The starting design is a nanobody (VHH) set against a cysteine proteinase inhibitor from Chenopodioideae, with all three of its CDR loops and part of its framework facing the target. The structures are computational models, and every effect on binding is an estimate that no experiment has checked.

Target sequence: MRRRSICSAQPTKNLGGLQPVEPTNPKIQEIAAWAVEEHNKEQGTCLEYEKVLKAEQQVVAGMMYYIELEAANGCLMNKYFAKVFDQSWTQTRKLEEFKCMRQDNERIAIAN

Starting nanobody: QVQLQESGGGLVQAGGSLRLSCAASRSLSEFLAMNWYRQPPGMQRELVATILSNGKAFYADSVKGRFTISRDRARNTVYLQMNSLKPEDTGVYYCNAERRSGGSGYAPEYWGQGTQVTVSS

The predicted pose of the binder on its target:
Amino acid sequence: MRRRSICSAQPTKNLGGLQPVEPTNPKIQEIAAWAVEEHNKEQGTCLEYEKVLKAEQQVVAGMMYYIELEAANGCLMNKYFAKVFDQSWTQTRKLEEFKCMRQDNERIAIAN
Amino acid sequence: QVQLQESGGGLVQAGGSLRLSCAASRSLSEFLAMNWYRQPPGMQRELVATILSNGKAFYADSVKGRFTISRDRARNTVYLQMNSLKPEDTGVYYCNAERRSGGSGYAPEYWGQGTQVTVSS
């Protein structure tokens, strides 16, 4: 019988890269909606989630989601970036980052 | 505690239709999302459809155009209308609910016991 190093207490470093995810993927949609609601609760805002523009994910000890989304702020549709950690086996989810992506980054063709 | 009860599974010929129901013991307004997963024989559970609290629905590519998720908030029930069924749709279908966040760091979800769908060729 061969001894395997499986028994060693070696931490596993996640080296996975970012992988694109379809914006219409139902998991991404759920994570994005959650991120908007969590931001609203933490900051006292009333953003209304609209849709995902772009998403990527990365395997860590769980999953890290990087999501560009649109949400309404009153009558205005604004673009936001959300970074969400999700670890399903502990039912842990954290909003790591949420920020408005003003079009000074790219756009909003209207020019703010 | 949240209880979810699925119903409506059964045996159906390819090309047929079924409607699954998931009755929740709590108001649907307490949930961020209601989801349908399925577990094909010998495979891992996969997300099939989600309906968000704002009413928008999203689907896995394998079921788009054939399945429709909907809800009846008065009856605290979520439905999955499955049309044009294929043998590949065979599996145990689970209702899943994600509670609205009570704060950062915890995202509770709840599962039903599942209902069998078998699509014969």

Residues are numbered sequentially along each chain, not by an antibody scheme. The site centers on a target helix spanning Pro26 to Lys41. The binder's Leu47, Thr50 and Phe58 gather around Pro26 at one end, while its Leu52 and Leu32 rest on the middle, near Ala33. In CDR3, Arg100 forms a salt bridge with the target's Glu37, and the backbone runs alongside target residues Gln91 and Arg93. On the opposite flank, the binder's Lys56 pairs with Glu50 on a target strand.

The variant E98R+G105Y, with both mutations in CDR3, ranks higher than the start. The binder's Glu98 had a salt bridge to the target's Arg93 but was pressed against the like-charged Glu30. Arg98 bridges to Glu30 instead, although it lies near the target's positive Lys27 and Arg93. Tyr105 exchanges the glycine's backbone hydrogen bond with Arg93 for contact with target Lys94. Charge matching at Glu30 is a plausible benefit, but either mutation could be responsible. Both are retained, and this variant becomes the current lead.

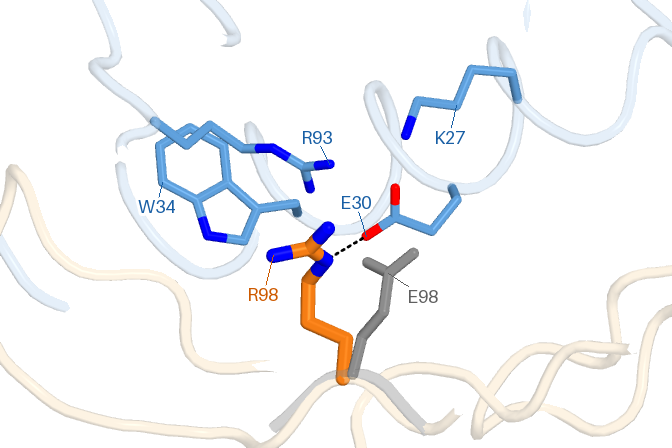
E98R near Lys27, Glu30, Trp34 and Arg93, with the old side chain in gray, the new one in orange and target residues in blue. Only one of the repeated predictions is pictured each time, with dashes for its possible hydrogen bonds; the discussion ignores those that don't recur across predictions.

L52F+R100K is predicted to bind far more weakly than the current lead. In CDR2, Leu52 fits among the target's Gln29, Glu30, Ala33 and Tyr49, while Arg100 holds Glu37. The variant has no reliable pose, so its contacts cannot be read. A rigid ring may fit the leucine's space poorly, or lysine may be an inadequate substitute for arginine's broad charged group.

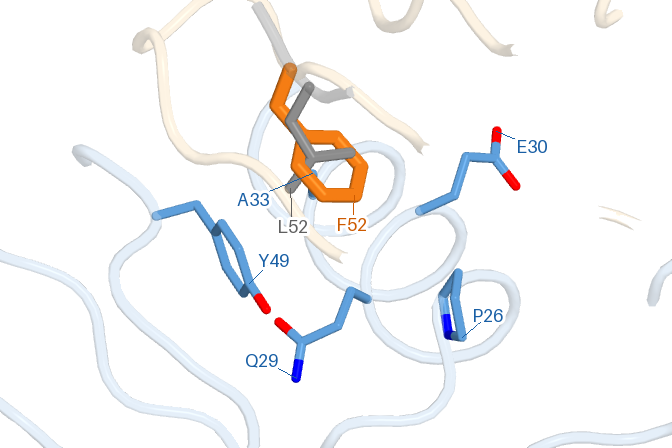
L52F among the target's Gln29, Glu30, Ala33 and Tyr49.

With S53T+A107N, the ranking is essentially unchanged, and neither mutation is kept. Ser53 in CDR2 only grazes the target's Glu37, and threonine finds no lasting partner. In CDR3, Asn107 preserves the alanine's backbone hydrogen bond to target Gln91 and its contact with Arg93. A new hydrogen bond from the binder's Tyr106 to Gln91 brings no evident advantage.

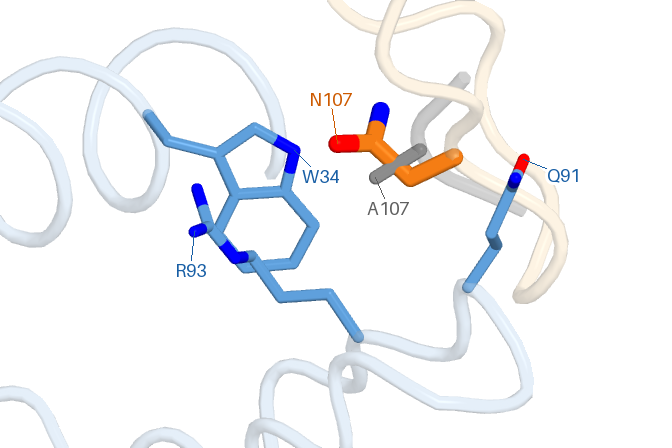
A107N beside the target's Gln91 and Arg93.

L32S+R100H is expected to reduce affinity. Leu32 in CDR1 covers the target's Ala33, Trp34 and Glu37, whereas the small, polar serine scarcely reaches the helix. His100 still hydrogen-bonds to Glu37, but the salt bridge is gone. Either loss could outweigh the hydrogen bonds gained by the binder's Ser53 and Lys56.

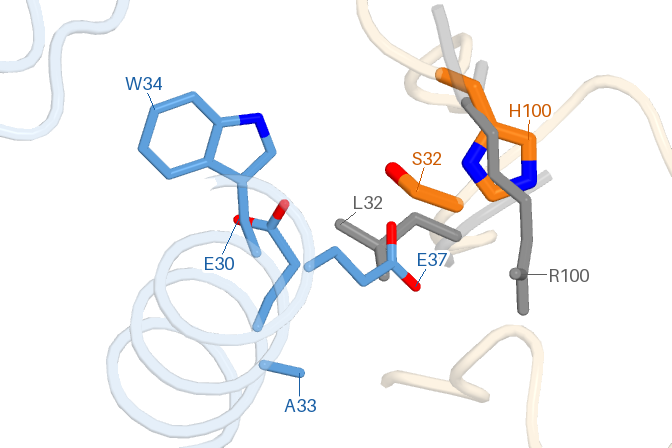
L32S and R100H facing the target's Glu30, Ala33, Trp34 and Glu37.

The single mutation R98Y ranks far lower and leaves the model without a dependable pose. It removes the positive charge that pairs with the target's Glu30 and substitutes a bulky, neutral ring. The result suggests that this pairing is worth more than relief from the nearby positive charges of the target.

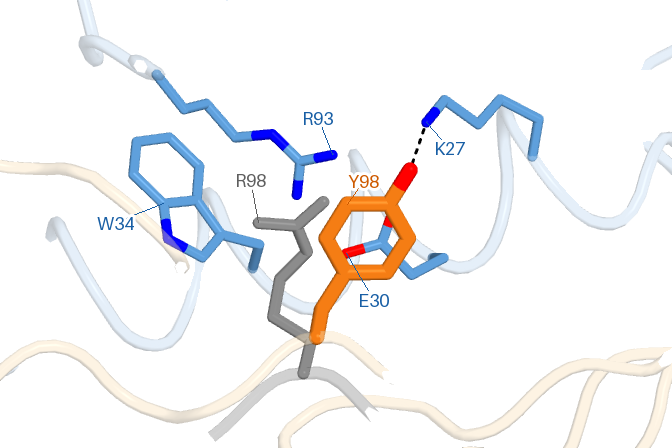
R98Y amid the target's Lys27, Glu30, Trp34 and Arg93.

For Y59V+A107G, the prediction is tighter binding. Position 59 in CDR2 only brushes the target's Thr24 and Pro26, before and after. Gly107 gives up the backbone bond to Gln91 and the contact with Arg93, while the neighboring Pro108 settles onto Gln91. The binder's Tyr105 leaves Lys94, and its Arg98 is no longer close to Lys27. Glycine may let CDR3 relax into a better position, though the contacts offer no clear explanation. Both mutations pass into the current lead.

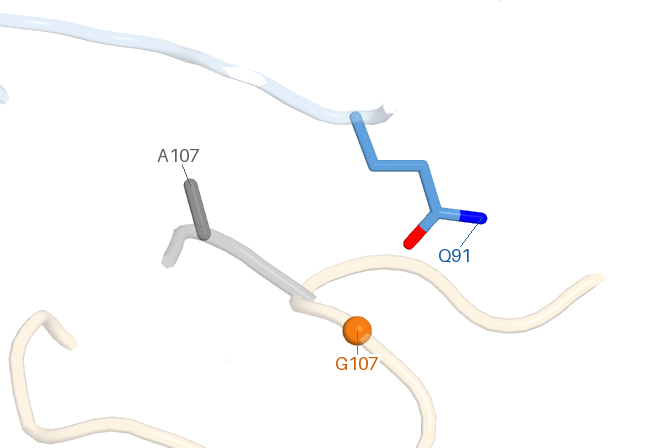
A107G near the target's Gln91, with the old binder laid onto the new pose.

F58V+G107D is expected to reduce affinity sharply. Phe58 in CDR2 spans the target's Thr24, Pro26 and Gln29, and the shorter valine loses Thr24. Asp107 restores the backbone bond to Gln91 and forms a salt bridge with Arg93, but it also approaches the target's negative Asp86. Elsewhere, the binder's Lys56 loses its salt bridge to Glu50. A new ion pair evidently need not compensate for changes around it.

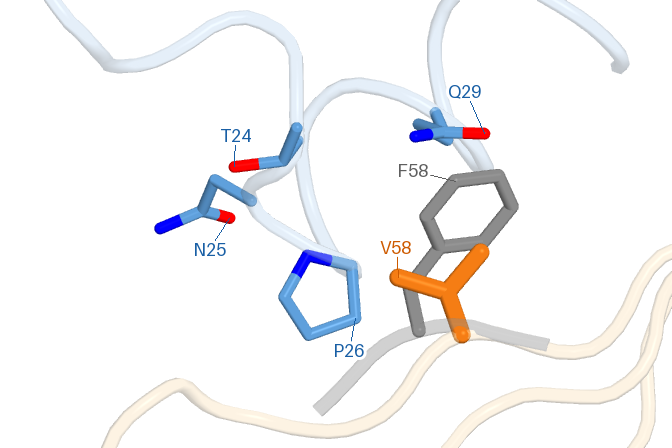
F58V over the target's Thr24, Asn25, Pro26 and Gln29.

G102N+E109R, both in CDR3, ranks far below the current lead. Asn102 grazes the target's Lys41 just as glycine did, and Arg109 loses the glutamate's faint contact with Gln91. The binder's Tyr106 moves onto Thr92 and Arg93 as Pro108 leaves Gln91. These modest changes do not account for so large a drop, which might instead reflect altered loop shape or charge.

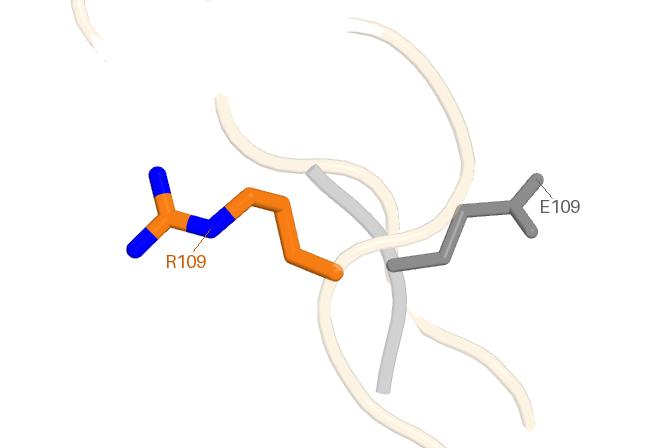
E109R, with no target residue close enough to be drawn.

L32M+T50M is predicted to bind much more weakly. Met32 keeps the leucine's contacts and adds the target's Glu30, while Met50 in CDR2 stays on Pro26. However, the whole pose shifts: the binder's Leu47 leaves Lys27, Leu52 leaves Gln29, and Lys56 loses its bond to the Glu50 backbone. One or both long side chains may displace the nanobody, at a cost that new hydrogen bonds from its Ser53 and Asn54 do not repay.

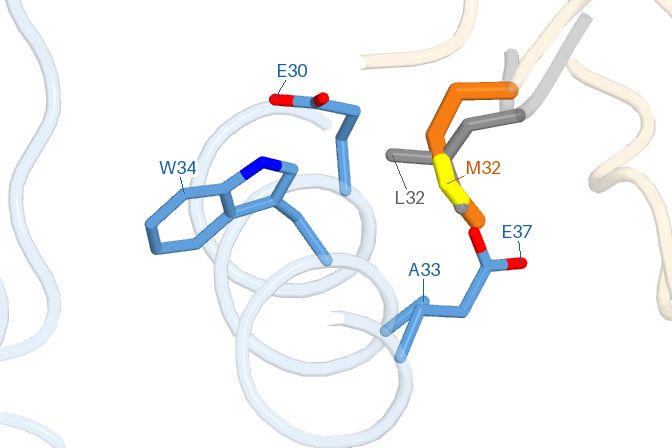
L32M against the target's Glu30, Ala33, Trp34 and Glu37.

The variant L52A+R100Y also ranks far lower, with no trustworthy placement on the target. Alanine would leave much of the space between the target's helix and Tyr49 empty, and tyrosine cannot form a salt bridge with Glu37. Since both positions again change together, their contributions remain entangled.

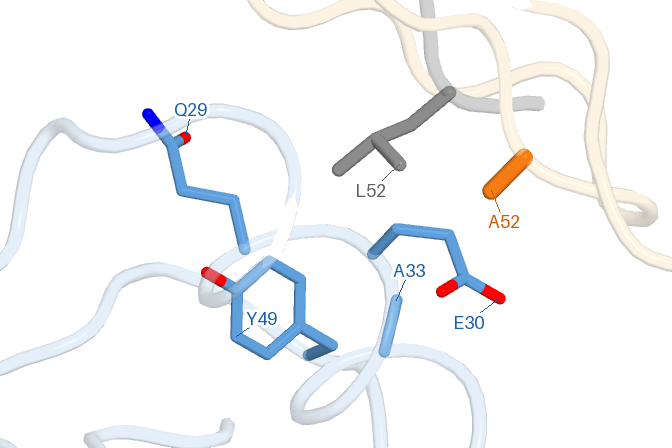
L52A facing the target's Gln29, Glu30, Ala33 and Tyr49.

With G55D+S101I, predicted binding is far weaker and the pose is uncertain. Gly55 has no stable target contact, but replacing it may strain the CDR2 turn. Ser101 in CDR3 hydrogen-bonds to the target's Glu38, and isoleucine would put a nonpolar group in that charged setting.

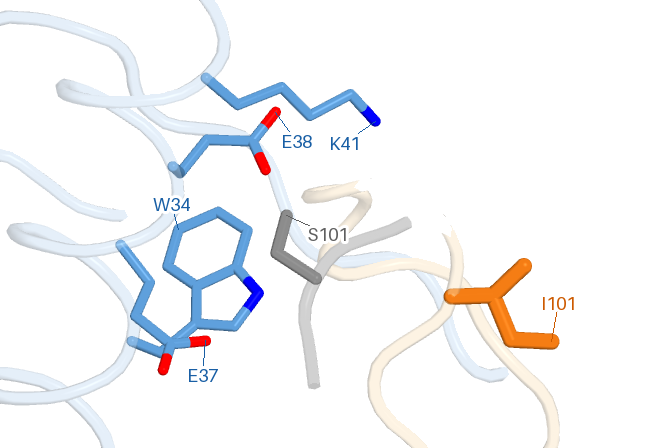
S101I near the target's Trp34, Glu37, Glu38 and Lys41, with the variant laid onto the earlier design's pose.

L32A alone is expected to reduce affinity greatly, and it yields no well-defined complex. A methyl group is probably too small to cover the target's Ala33, Trp34 and Glu37 as leucine does. Because nothing else changes, this variant directly shows the model's dependence on the side chain at position 32.

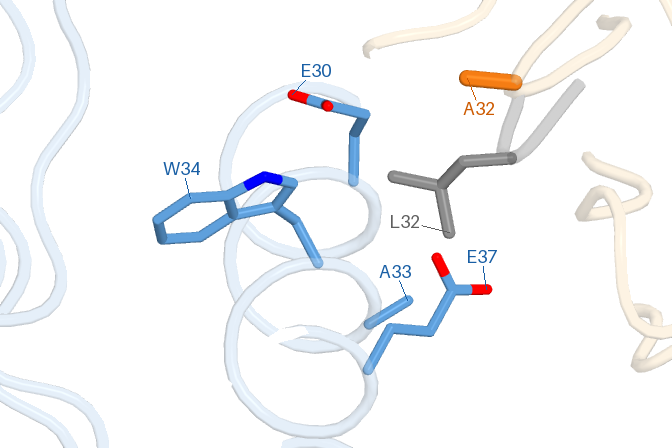
L32A opposite the target's Glu30, Ala33, Trp34 and Glu37.

N54L+F58H, a pair of CDR2 mutations, ranks much lower and cannot be placed reliably. Asn54 makes only glancing contact with the target's Tyr49, though it may help shape the loop. Histidine keeps a ring at position 58, but a smaller and more polar one, which may suit the target's Pro26 less well.

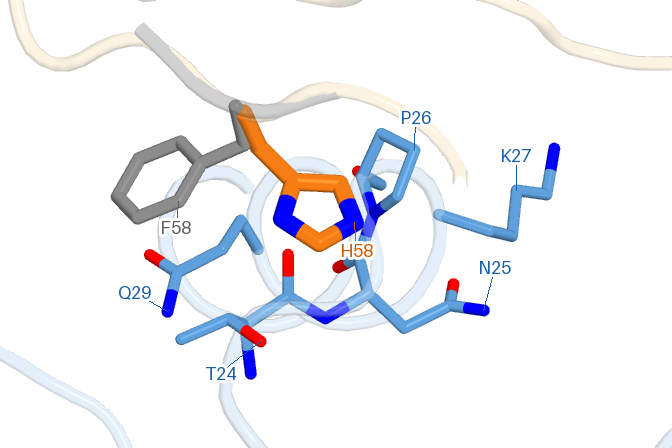
F58H near the target's Thr24, Pro26 and Gln29, with the variant laid onto the earlier design's pose.

For A33H+K56R, much weaker binding is predicted, again without a settled pose. The binder's own Ala33, in CDR1, just reaches the target's Glu30 and may have little room for a ring. Lys56 engages both the side chain and backbone of target Glu50, and arginine preserves its charge but perhaps not that geometry.

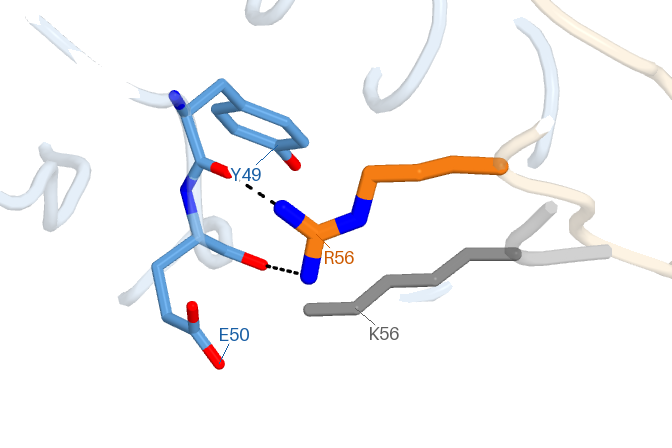
K56R beside the target's Tyr49 and Glu50.

L32Y is expected to enhance affinity. Tyrosine retains the leucine's contacts with the target's Ala33, Trp34 and Glu37, extends over Glu30, and hydrogen-bonds to both Glu30 and Arg93. The ring appears to cover the helix while the hydroxyl satisfies the charged residues at its edge. The binder's Ser101 also gains contacts with Lys41 and the Glu37 backbone, although Lys64 lets go of Thr24 and Pro108 of Gln91. Tyr32 joins the current lead.

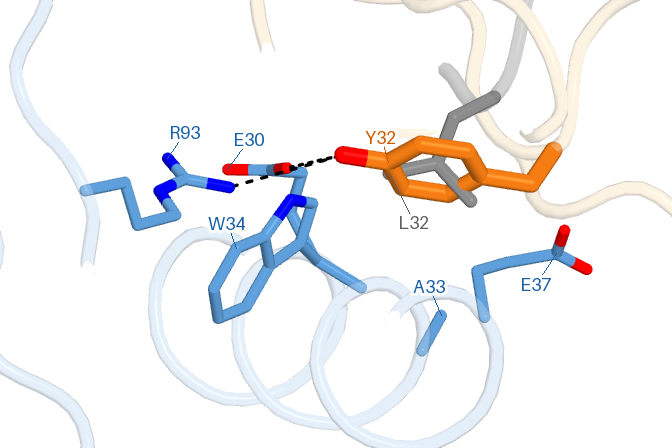
L32Y with the target's Glu30, Ala33, Trp34, Glu37 and Arg93.

F58L+Y106I ranks far lower, and its binding mode is unresolved. Leucine is hydrophobic but lacks the flat face that Phe58 lays over the target's Thr24, Pro26 and Gln29. Tyr106 has no persistent target contact in the current lead, though it could support the fold of CDR3.

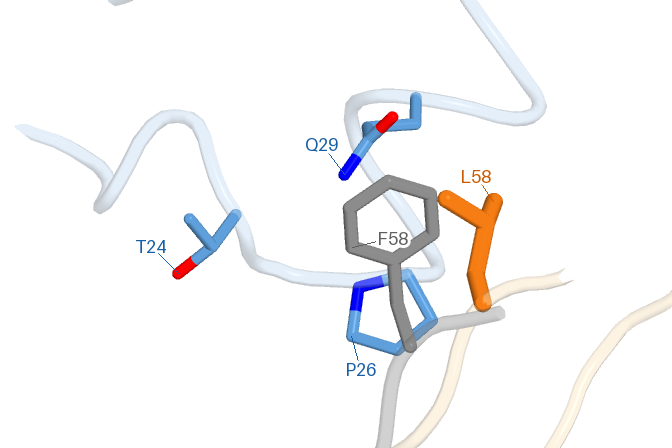
F58L over the target's Thr24, Pro26 and Gln29.

T50L+R98K is predicted to bind more weakly. Leu50 reaches beyond the target's Pro26 to Gln29 and Glu30, but the binder's Leu52 loses Gln29, which suggests crowding. Lys98 still touches Glu30 yet no longer forms the salt bridge, so conserving the charge does not conserve the interaction here.

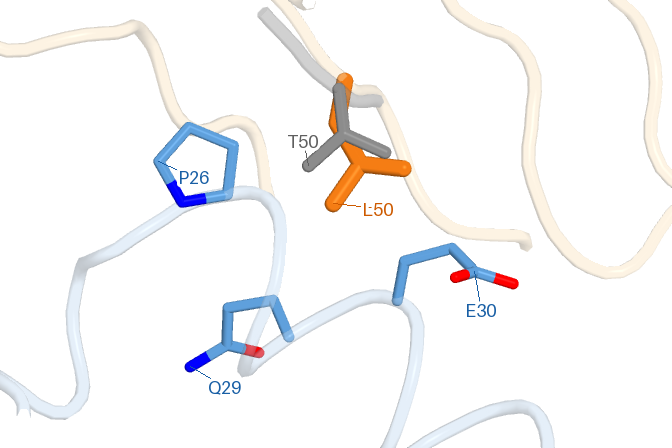
T50L against the target's Pro26, Gln29 and Glu30.

The best design overall is therefore L32Y+Y59V+E98R+G105Y+A107G. It ranks far higher than the start, and its interface is modeled with confidence.

Final nanobody: QVQLQESGGGLVQAGGSLRLSCAASRSLSEFYAMNWYRQPPGMQRELVATILSNGKAFVADSVKGRFTISRDRARNTVYLQMNSLKPEDTGVYYCNARRRSGGSYYGPEYWGQGTQVTVSS

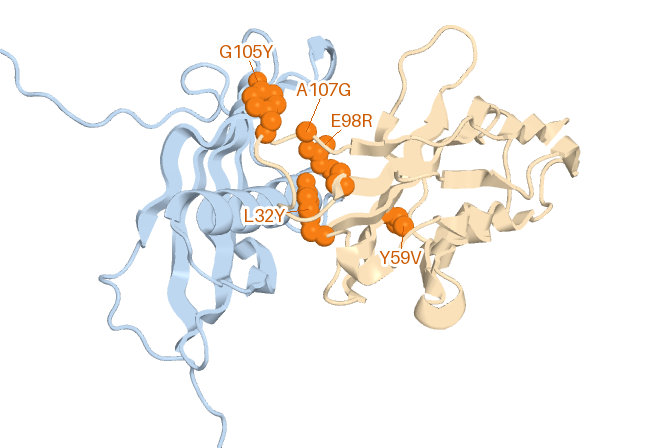
The final complex, with the target in pale blue, the binder in pale orange and the side chains that differ from the start as orange spheres.

Against this target, the predictions favor a binder that covers the helix with well-fitted hydrophobic groups and answers its glutamates with positive charge. The clearest preferences, supported by single mutations, are tyrosine at binder position 32, spanning Glu30 to Glu37 and bonding to Arg93, and arginine over tyrosine at position 98, opposite Glu30. The binder's Leu47, Thr50 and Phe58 enclose the target's Pro26, and its Leu52 lies between Gln29 and Tyr49. Its Arg100 and Lys56 supply salt bridges to Glu37 and Glu50, with a small polar Ser101 beside Lys41. Support for these latter positions comes from modeled contacts and paired mutations, so it is less certain.

The predictions disfavor a small side chain at position 32 and, more tentatively, a longer one at 50, a change of size at 52 or replacement of Phe58. They also argue against assuming that lysine and arginine are interchangeable, or that loop residues with little target contact can be altered freely.